Engineer: The target is the thiamine biosynthesis protein ThiS from Planctomycetota: MKIRVVVTGRNYHTASPLPEAIDLEPSQGVDDALAVLASHLPEDQSFPASCLLVVSGQHLGTISEHRSCELRDGDELALIAPVAGGC

The starting design is a 93-residue minibinder: ERPFILNPEVRRQIKEALQELLKSGKYEEAFDYVYYFLRKILKNVGKKGKDLKKFAEKIEKKLPDLPPEDKEEVEEILQLFLDVIEKFAEEEQ

A model of the two together, with the target as the first chain:
């Protein structure tokens, strides 16, 4: 199945050069998708633990603490990066 | 290829997620979640939705400067966002 990928945030510069789509096996889920995306990062980097995790509009929680979600072909996995410095 | 926010169940889940984030004091996370959907609306709204586009742009421009300690203004902006989502769904029916 093909999953669309969005990495975004109010801080435009936190978006890394990641694939715009990934291919997963039908039995794979959100954590498998996250592992695929993490493999595109340098070995000493990881997504912020507080990054919001959204699947086709459904808020699942954060990368560090989220519920599972069944993925379907054409779903959109969004990682919404936190704003450094906040308000 | 319909935006997923046209699904009423998705809009209900957005409202519930925002309420949960606010109750947990996670205002910056709520703003980031709202920002994501505002970008989706702005990308999909056409010329017939010109007024809606202006409302969405106004909210998007205020989010970076919105202080989380001003809870009344935070709740007001987030309510306006929820109204924008519902209006978008009505116009795209």
């Amino acid at each position: 199945m093909k999953i669309r990928v969005v990495v975004t945030g109010r801080n435009y510069h936190t978006a890394s050069p990641l694939p715009e789509a990934i291919d997963l096996e039908p039995s794979q889920g959100v954590d498998d998708a996250l592992a695929v995306l993490a493999s595109h990062l340098p070995e000493d980097q990881s997504f912020p633990a507080s990054c919001l995790l959204v699947v086709s509009g459904q808020h699942l929680g954060t990368i560090s603490e989220h519920r599972s979600c069944e993925l379907r072909d054409g779903d959109e996995l969004a990682l919404i990066a936190p704003v450094a410095g906040g308000c | 290829e319909r935006p997923f926010i046209l699904n009423p169940e998705v809009r209900r889940q957005i409202k519930e997620a925002l309420q949960e984030l606010l109750k947990s004091g996670k205002y910056e996370e709520a703003f980031d979640y709202v920002y994501y959907f505002l970008r989706k609306i702005l990308k999909n709204v056409g010329k017939k939705g010109k007024d809606l586009k202006k409302f969405a742009e106004k909210i998007e421009k205020k989010l970076p400067d919105l202080p989380p300690e001003d809870k009344e203004e935070v709740e007001e902006i987030l309510q306006l966002f929820l109204d924008v989502i519902e209006k978008f769904a009505e116009e795209e029916q």

Where do they meet?

Analyst: On target strands bearing Leu52, Val54, His59, Glu76, Ala78 and Ile80, and loops around Arg10 and Gly57. The binder's second helix supplies most contacts. All structures and effects on binding here are computed, not measured.

Engineer: With that design as the parent sequence, what does Phe31Tyr/Asp32Glu/Tyr36Met do?

Analyst: It is expected to reduce affinity greatly. In helix 2, Phe31 and Asp32 originally engage target Arg10, while binder Tyr36 hydrogen-bonds to target Glu76. Methionine cannot replace that hydroxyl, but the variant has no reliable placement, and no single mutation can be blamed.

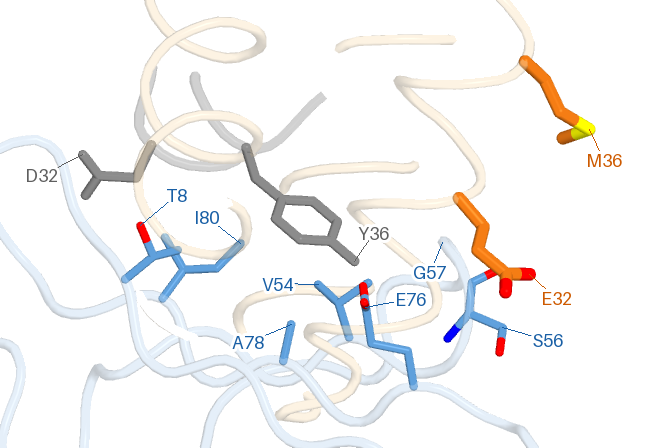
Tyr36Met and Asp32Glu are overlaid on the parent's pose, with old side chains gray, new ones orange, and target residues, including Glu76 and Ile80, blue. Only one of the repeated predictions is pictured each time, with dashes for its possible hydrogen bonds; some don't hold up in repeat predictions, and the text doesn't count them.

Engineer: What about Gln13Leu/Ala17Thr/Pro68Phe?

Analyst: Predicted affinity is about the same, so the parent sequence stays. Helix 1 positions 13 and 17 still rest against target Gln58 and His59, respectively, and loop position 68 makes no lasting contact either way.

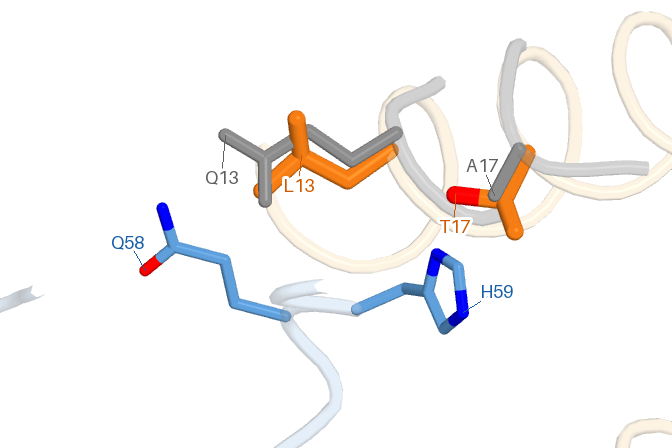
Ala17Thr and Gln13Leu appear with target Gln58 and His59.

Engineer: And Val10Ile?

Analyst: Expected affinity is essentially unchanged, and the mutation is not kept. The larger helix 1 side chain settles against target Gly57, which valine only grazes, to no evident benefit.

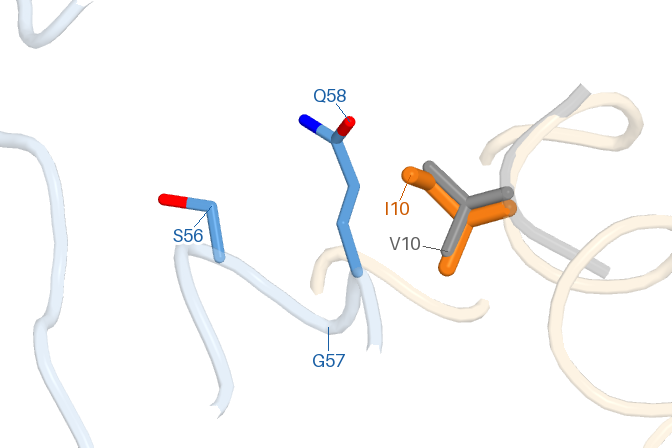
Val10Ile is shown with target Ser56, Gly57 and Gln58.

Engineer: How does Asp32Met/Tyr36Phe/Glu69Ser fare?

Analyst: It is a far poorer predicted binder, with no dependable pose. It removes both the charge that pairs with target Arg10 and the hydroxyl that bonds to target Glu76, either of which may matter. Binder Glu69, in a loop, has no steady contact to lose.

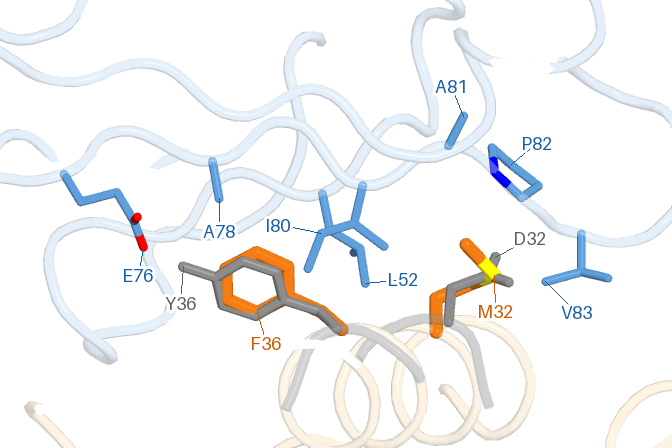
Tyr36Phe and Asp32Met appear with target Leu52, Glu76 and Ile80.

Engineer: What happens with Tyr35Leu/Tyr36His/Pro68Met?

Analyst: Predicted affinity falls. In the parent sequence, Tyr35 lies against target Gly9 and Arg10, and binder Tyr36 covers target Ala78 and Ile80. Smaller side chains may cover these surfaces less well, though the new arrangement is uncertain.

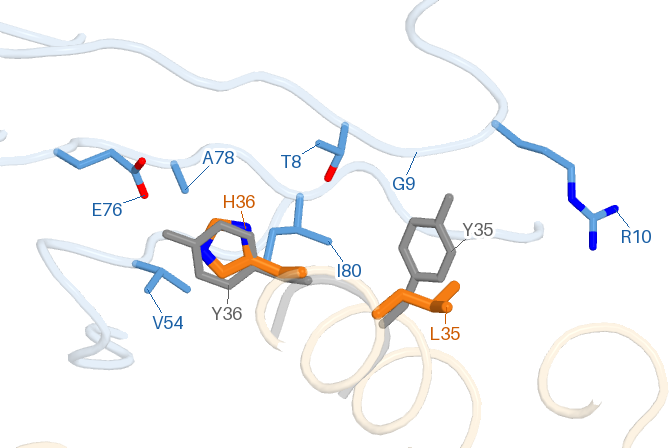
Tyr36His and Tyr35Leu appear with target Gly9, Arg10 and Glu76.

Engineer: And Phe4Gln alone?

Analyst: It is a poorer predicted binder and cannot be placed reliably. The binder's Phe4, in a loop, rests on target Ser56 and Gly57. Glycine leaves backbone exposed, which probably suits a flat ring better than a flexible amide.

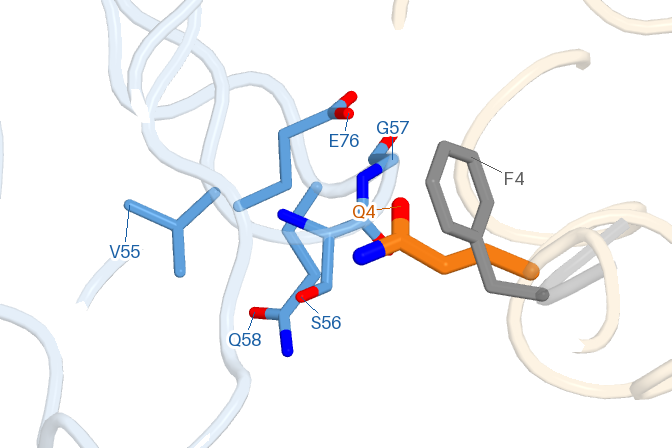
Phe4Gln is overlaid on the parent's pose with target Ser56 and Gly57.

Engineer: What does Gln13Val/Glu28Phe/Leu63Phe give?

Analyst: A much poorer predicted binder, without a trustworthy pose. Binder Gln13 originally touches target Gln58, while binder Glu28 and Leu63 hold target Arg10 through a salt bridge and a backbone hydrogen bond. Losing the charge could contribute, but this trial does not isolate it.

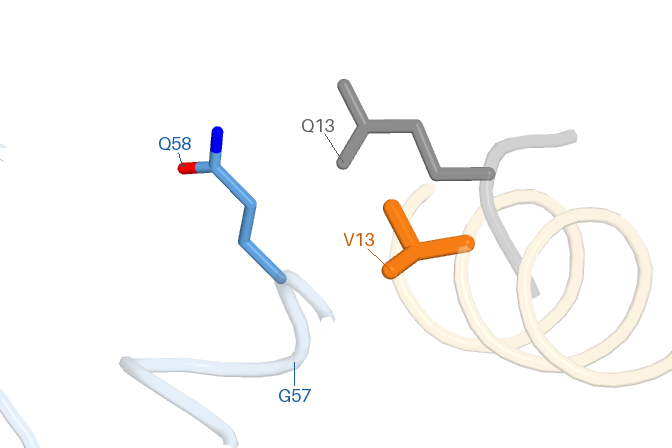
Gln13Val is shown with target Gly57 and Gln58.

Engineer: What about Glu1Ser/Ala17Ser/Leu21Met?

Analyst: It is expected to enhance affinity and becomes the parent sequence. In helix 1, Met21 packs against target His59, which leucine only brushes, while binder Ser17 loosens its contact with that histidine. Flexible methionine may reach the ring more easily, although the mutations share the credit. Position 1 has no steady contact.

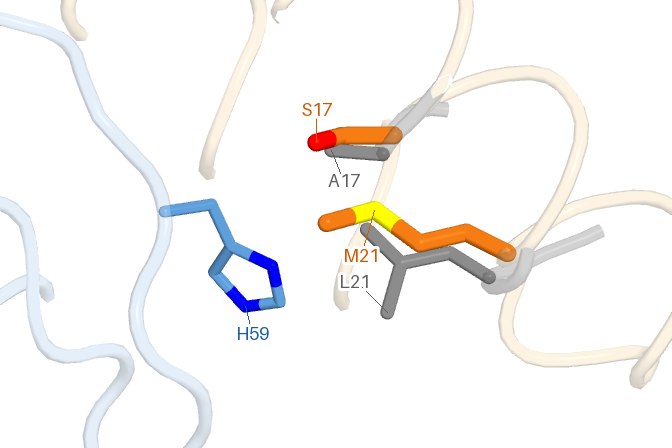
Ala17Ser and Leu21Met appear with target His59.

Engineer: And Asp32Met/Tyr33Phe/Arg39Glu?

Analyst: This helix 2 combination is expected to reduce affinity. Met32 trades the salt bridge to target Arg10 for packing against target Leu52, Ile80, Ala81 and Pro82. Binder Phe33 keeps the ring contacts but loses the hydrogen bond to target Gly57's backbone, and position 39 still only grazes target Thr8. Either lost polar contact might be responsible.

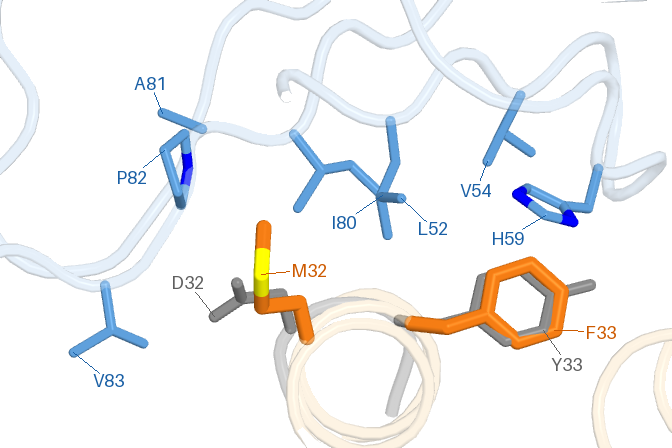
Asp32Met and Tyr33Phe appear with target Leu52, Val54, His59 and Ile80.

Engineer: How does Glu9Arg/Glu60Asp/Pro64Ala fare?

Analyst: It is a better predicted binder, and all three mutations carry forward. The contacts do not explain why: none of the new residues, in helices 1 and 3, steadily touches the target, and binder Pro64 only skims target Arg10 beforehand.

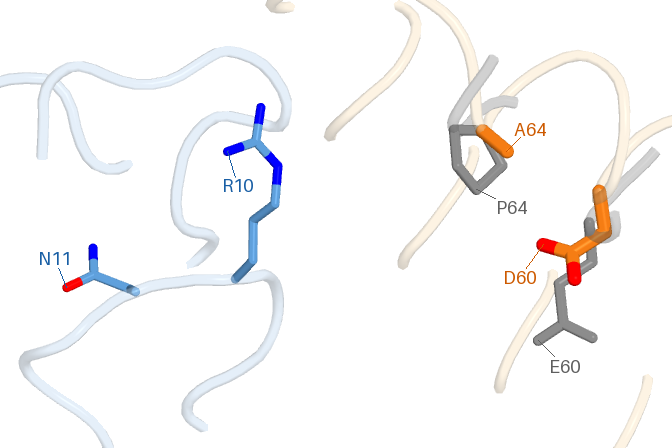
Pro64Ala and Glu60Asp appear with target Arg10 and Asn11.

Engineer: What happens with Phe4Pro/Glu29Gln/Leu66Met?

Analyst: Expected affinity drops sharply. Pro4 loses the ring's contacts with target Ser56, Gly57 and Glu76, and the binder shifts. Its Gln29 stays on target Leu52 and adds a hydrogen bond to target His59, while loop position 66 remains out of contact. That bond and new helix 1 contacts apparently cannot compensate.

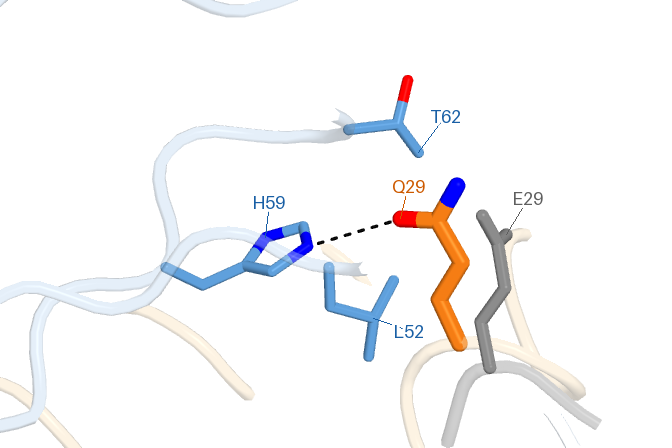
Glu29Gln is shown with target Leu52, His59 and Thr62.

Engineer: And Ser1Met/Phe4Ile/Ile14Glu?

Analyst: It is a far poorer predicted binder, with no convincing placement. Binder Ser1 and Ile14 originally make only glancing contacts, with target Arg4 and Gly57. Removing the ring at position 4 and putting a charge at position 14 could both be costly.

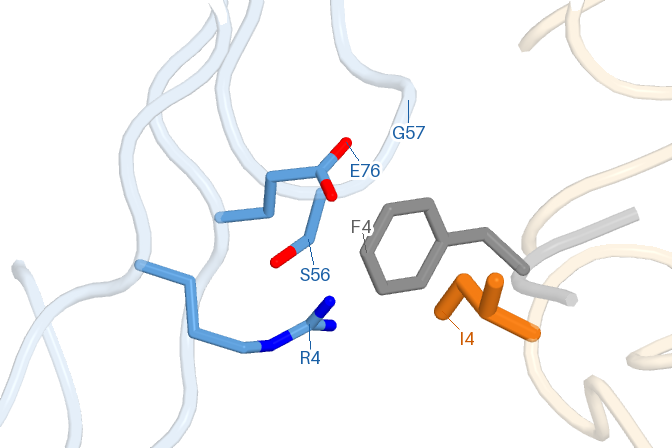
Phe4Ile is overlaid on the parent's pose with target Ser56, Gly57 and Glu76.

Engineer: What about Phe4Tyr/Tyr35Leu/Leu66Ile?

Analyst: These mutations are expected to reduce affinity. Tyr4 preserves the ring's packing and gains a hydrogen bond to target Glu76, but binder Leu35 loses touch with target Gly9. Position 66 stays clear. The lost packing may outweigh the added bond.

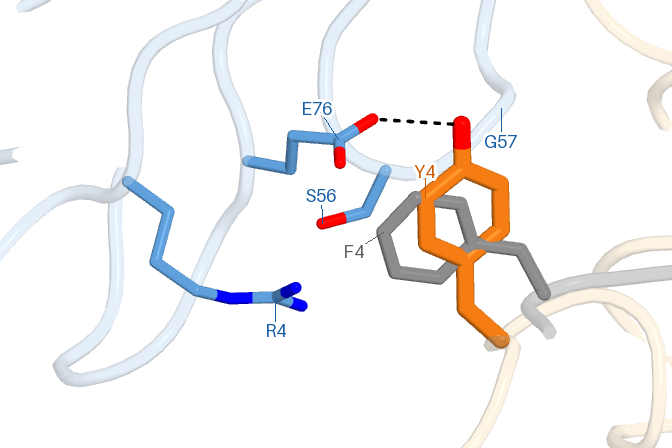
Phe4Tyr is shown with target Ser56, Gly57 and Glu76.

Engineer: What does Tyr33Gln do alone?

Analyst: It greatly reduces predicted affinity and leaves the pose unresolved. The tyrosine lies across target Val54 and His59 while hydrogen-bonding to target Gly57's backbone. Glutamine can form hydrogen bonds, but probably lacks the reach and broad surface to do both jobs.

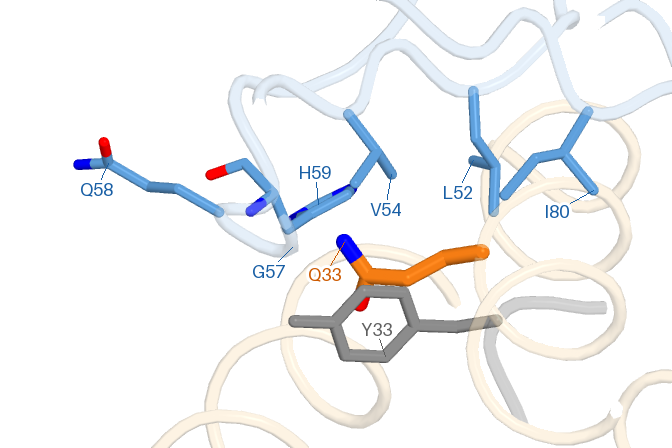
Tyr33Gln is overlaid on the parent's pose with target Val54, Gly57 and His59.

Engineer: And Asp32Met alone?

Analyst: It is a better predicted binder and becomes the parent sequence. By this stage Asp32 has no salt bridge to target Arg10 and merely skirts a nonpolar patch. Methionine packs there against target Leu52, Ile80 and Pro82, plausibly a better chemical match. Meanwhile, binder Asp60 gains a salt bridge and backbone hydrogen bond to target Arg10, and binder Ala64 packs against it. The earlier losses with Asp32Met may therefore reflect its companion mutations or the different parent sequences.

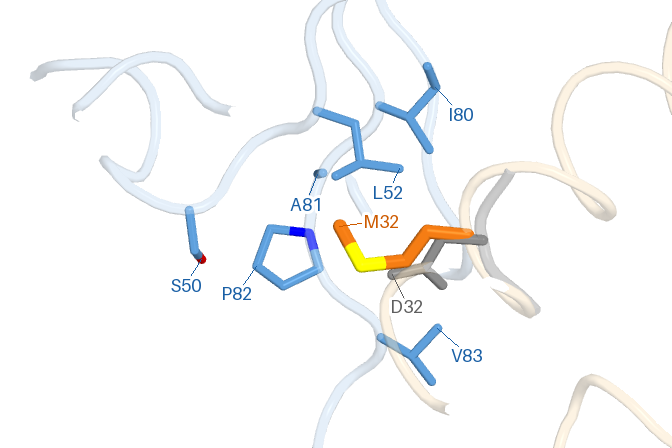
Asp32Met is shown with target Leu52, Ile80 and Pro82.

Engineer: How does Glu29Ser/Tyr33Phe/Tyr36Phe fare?

Analyst: It is a poorer predicted binder. Ser29 still touches target Leu52 and both rings still pack, but their hydrogen bonds to target Gly57 and Glu76 vanish. The pose shifts, and binder Phe4 and Tyr35 lose contacts, suggesting that the hydroxyls help position the helix.

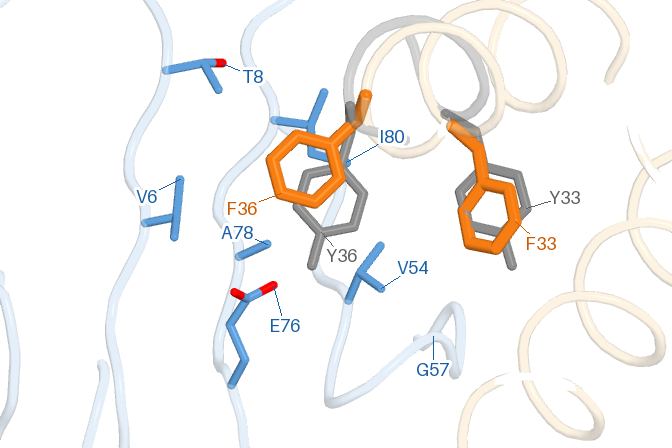
Tyr36Phe and Tyr33Phe appear with target Val54, Gly57 and Glu76.

Engineer: What about Gln13Asn/Lys26Met/Tyr36Phe?

Analyst: A large reduction in affinity is expected. Asn13 gains a hydrogen bond to target Ser56's backbone, and binder Met26, in a loop, brushes target His59. However, binder Phe36 leaves target Glu76 and Val54 for Val6 and Thr8, while binder Phe4, Tyr35 and Asp60 lose contacts. The missing hydroxyl is again a suspect, though not isolated.

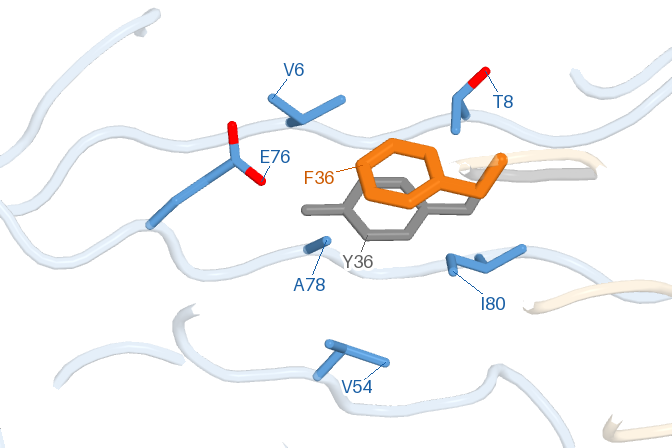
Tyr36Phe is shown with target Val6, Thr8 and Glu76.

Engineer: And Glu29Asp/Asp60Asn/Leu66Met?

Analyst: That makes a much poorer predicted binder. Asp29 still meets target Leu52, but the binder's neutral Asn60 loses both links to target Arg10. Binder Leu66 by now rests on target Gly85 and Gly86, a contact methionine gives up. Binder Phe4 and Tyr35 also lose packing, so the damage seems widely spread.

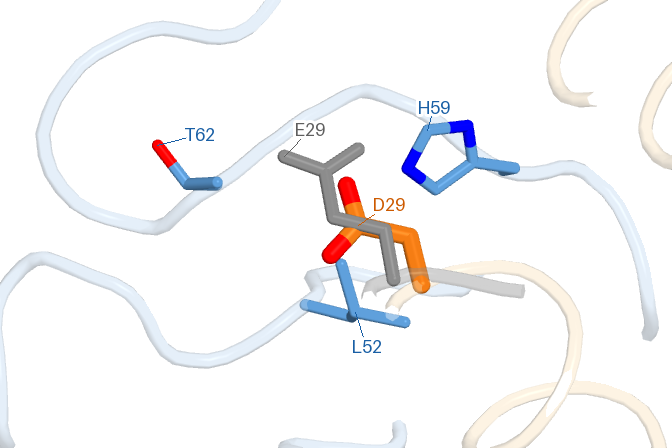
Glu29Asp is shown with target Leu52, His59 and Thr62.

Engineer: What does Ile14His/Tyr33Leu/Tyr35Gln do?

Analyst: It is expected to reduce affinity severely, and no reliable complex emerges. Ile14 originally just grazes target Gly57, whereas the two tyrosines cover target Val54, His59, Gly9 and Arg10. Leucine at position 33 offers neither ring nor hydroxyl, a likely cost given the Tyr33Gln result.

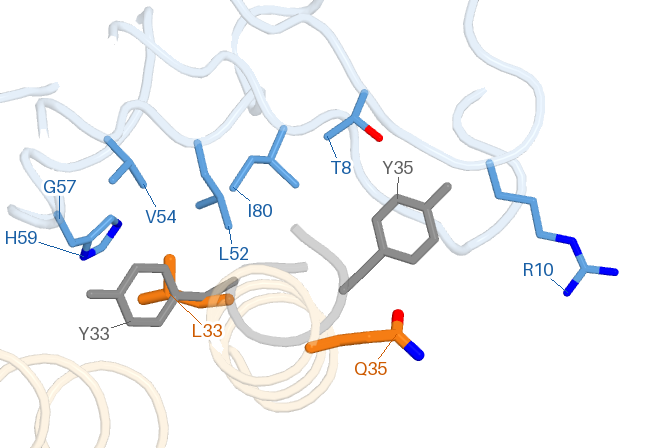
Tyr33Leu and Tyr35Gln appear with target Arg10, Val54 and His59.

Engineer: Which design comes out best overall?

Analyst: The one carrying Glu1Ser/Glu9Arg/Ala17Ser/Leu21Met/Asp32Met/Glu60Asp/Pro64Ala. It is a far better predicted binder than the starting design, with a confidently modelled interface: SRPFILNPRVRRQIKESLQEMLKSGKYEEAFMYVYYFLRKILKNVGKKGKDLKKFAEKIDKKLADLPPEDKEEVEEILQLFLDVIEKFAEEEQ

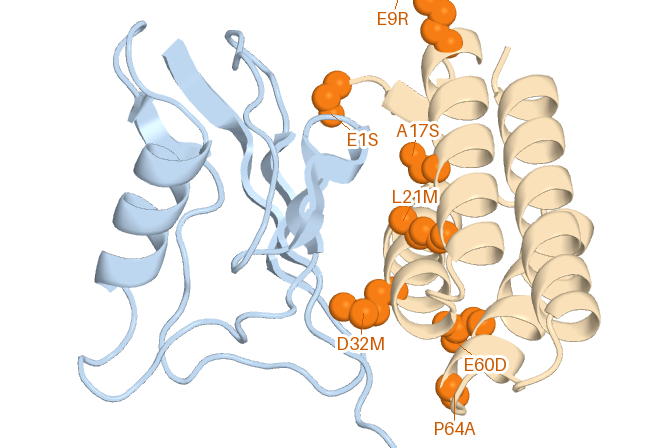
The final complex shows the target in pale blue and the binder in pale orange, with side chains that differ from the start as orange spheres.

Engineer: So what does this target want from a binder?

Analyst: The predictions favor tyrosines at binder positions 33 and 36, whose rings cover the target's strands while bonding to its Gly57 backbone and Glu76. They also favor rings against the target's glycine-bearing loops, supplied by binder Phe4 and Tyr35. Methionine at position 32 suits the patch of target Leu52, Ile80 and Pro82, at least with binder Asp60 available to pair with target Arg10.

Binder Met21 against target His59 and binder Leu66 against target Gly85 and Gly86 look useful too, though that evidence, as for positions 35, 36 and 60, comes from combined mutations. Binder Phe37 and Lys40 contact target Gly57 and Glu76 but are never varied. The predictions discourage removing the rings at positions 4, 33, 35 and 36, dropping the hydroxyls at 33 and 36, or giving up established packing in exchange for an extra hydrogen bond.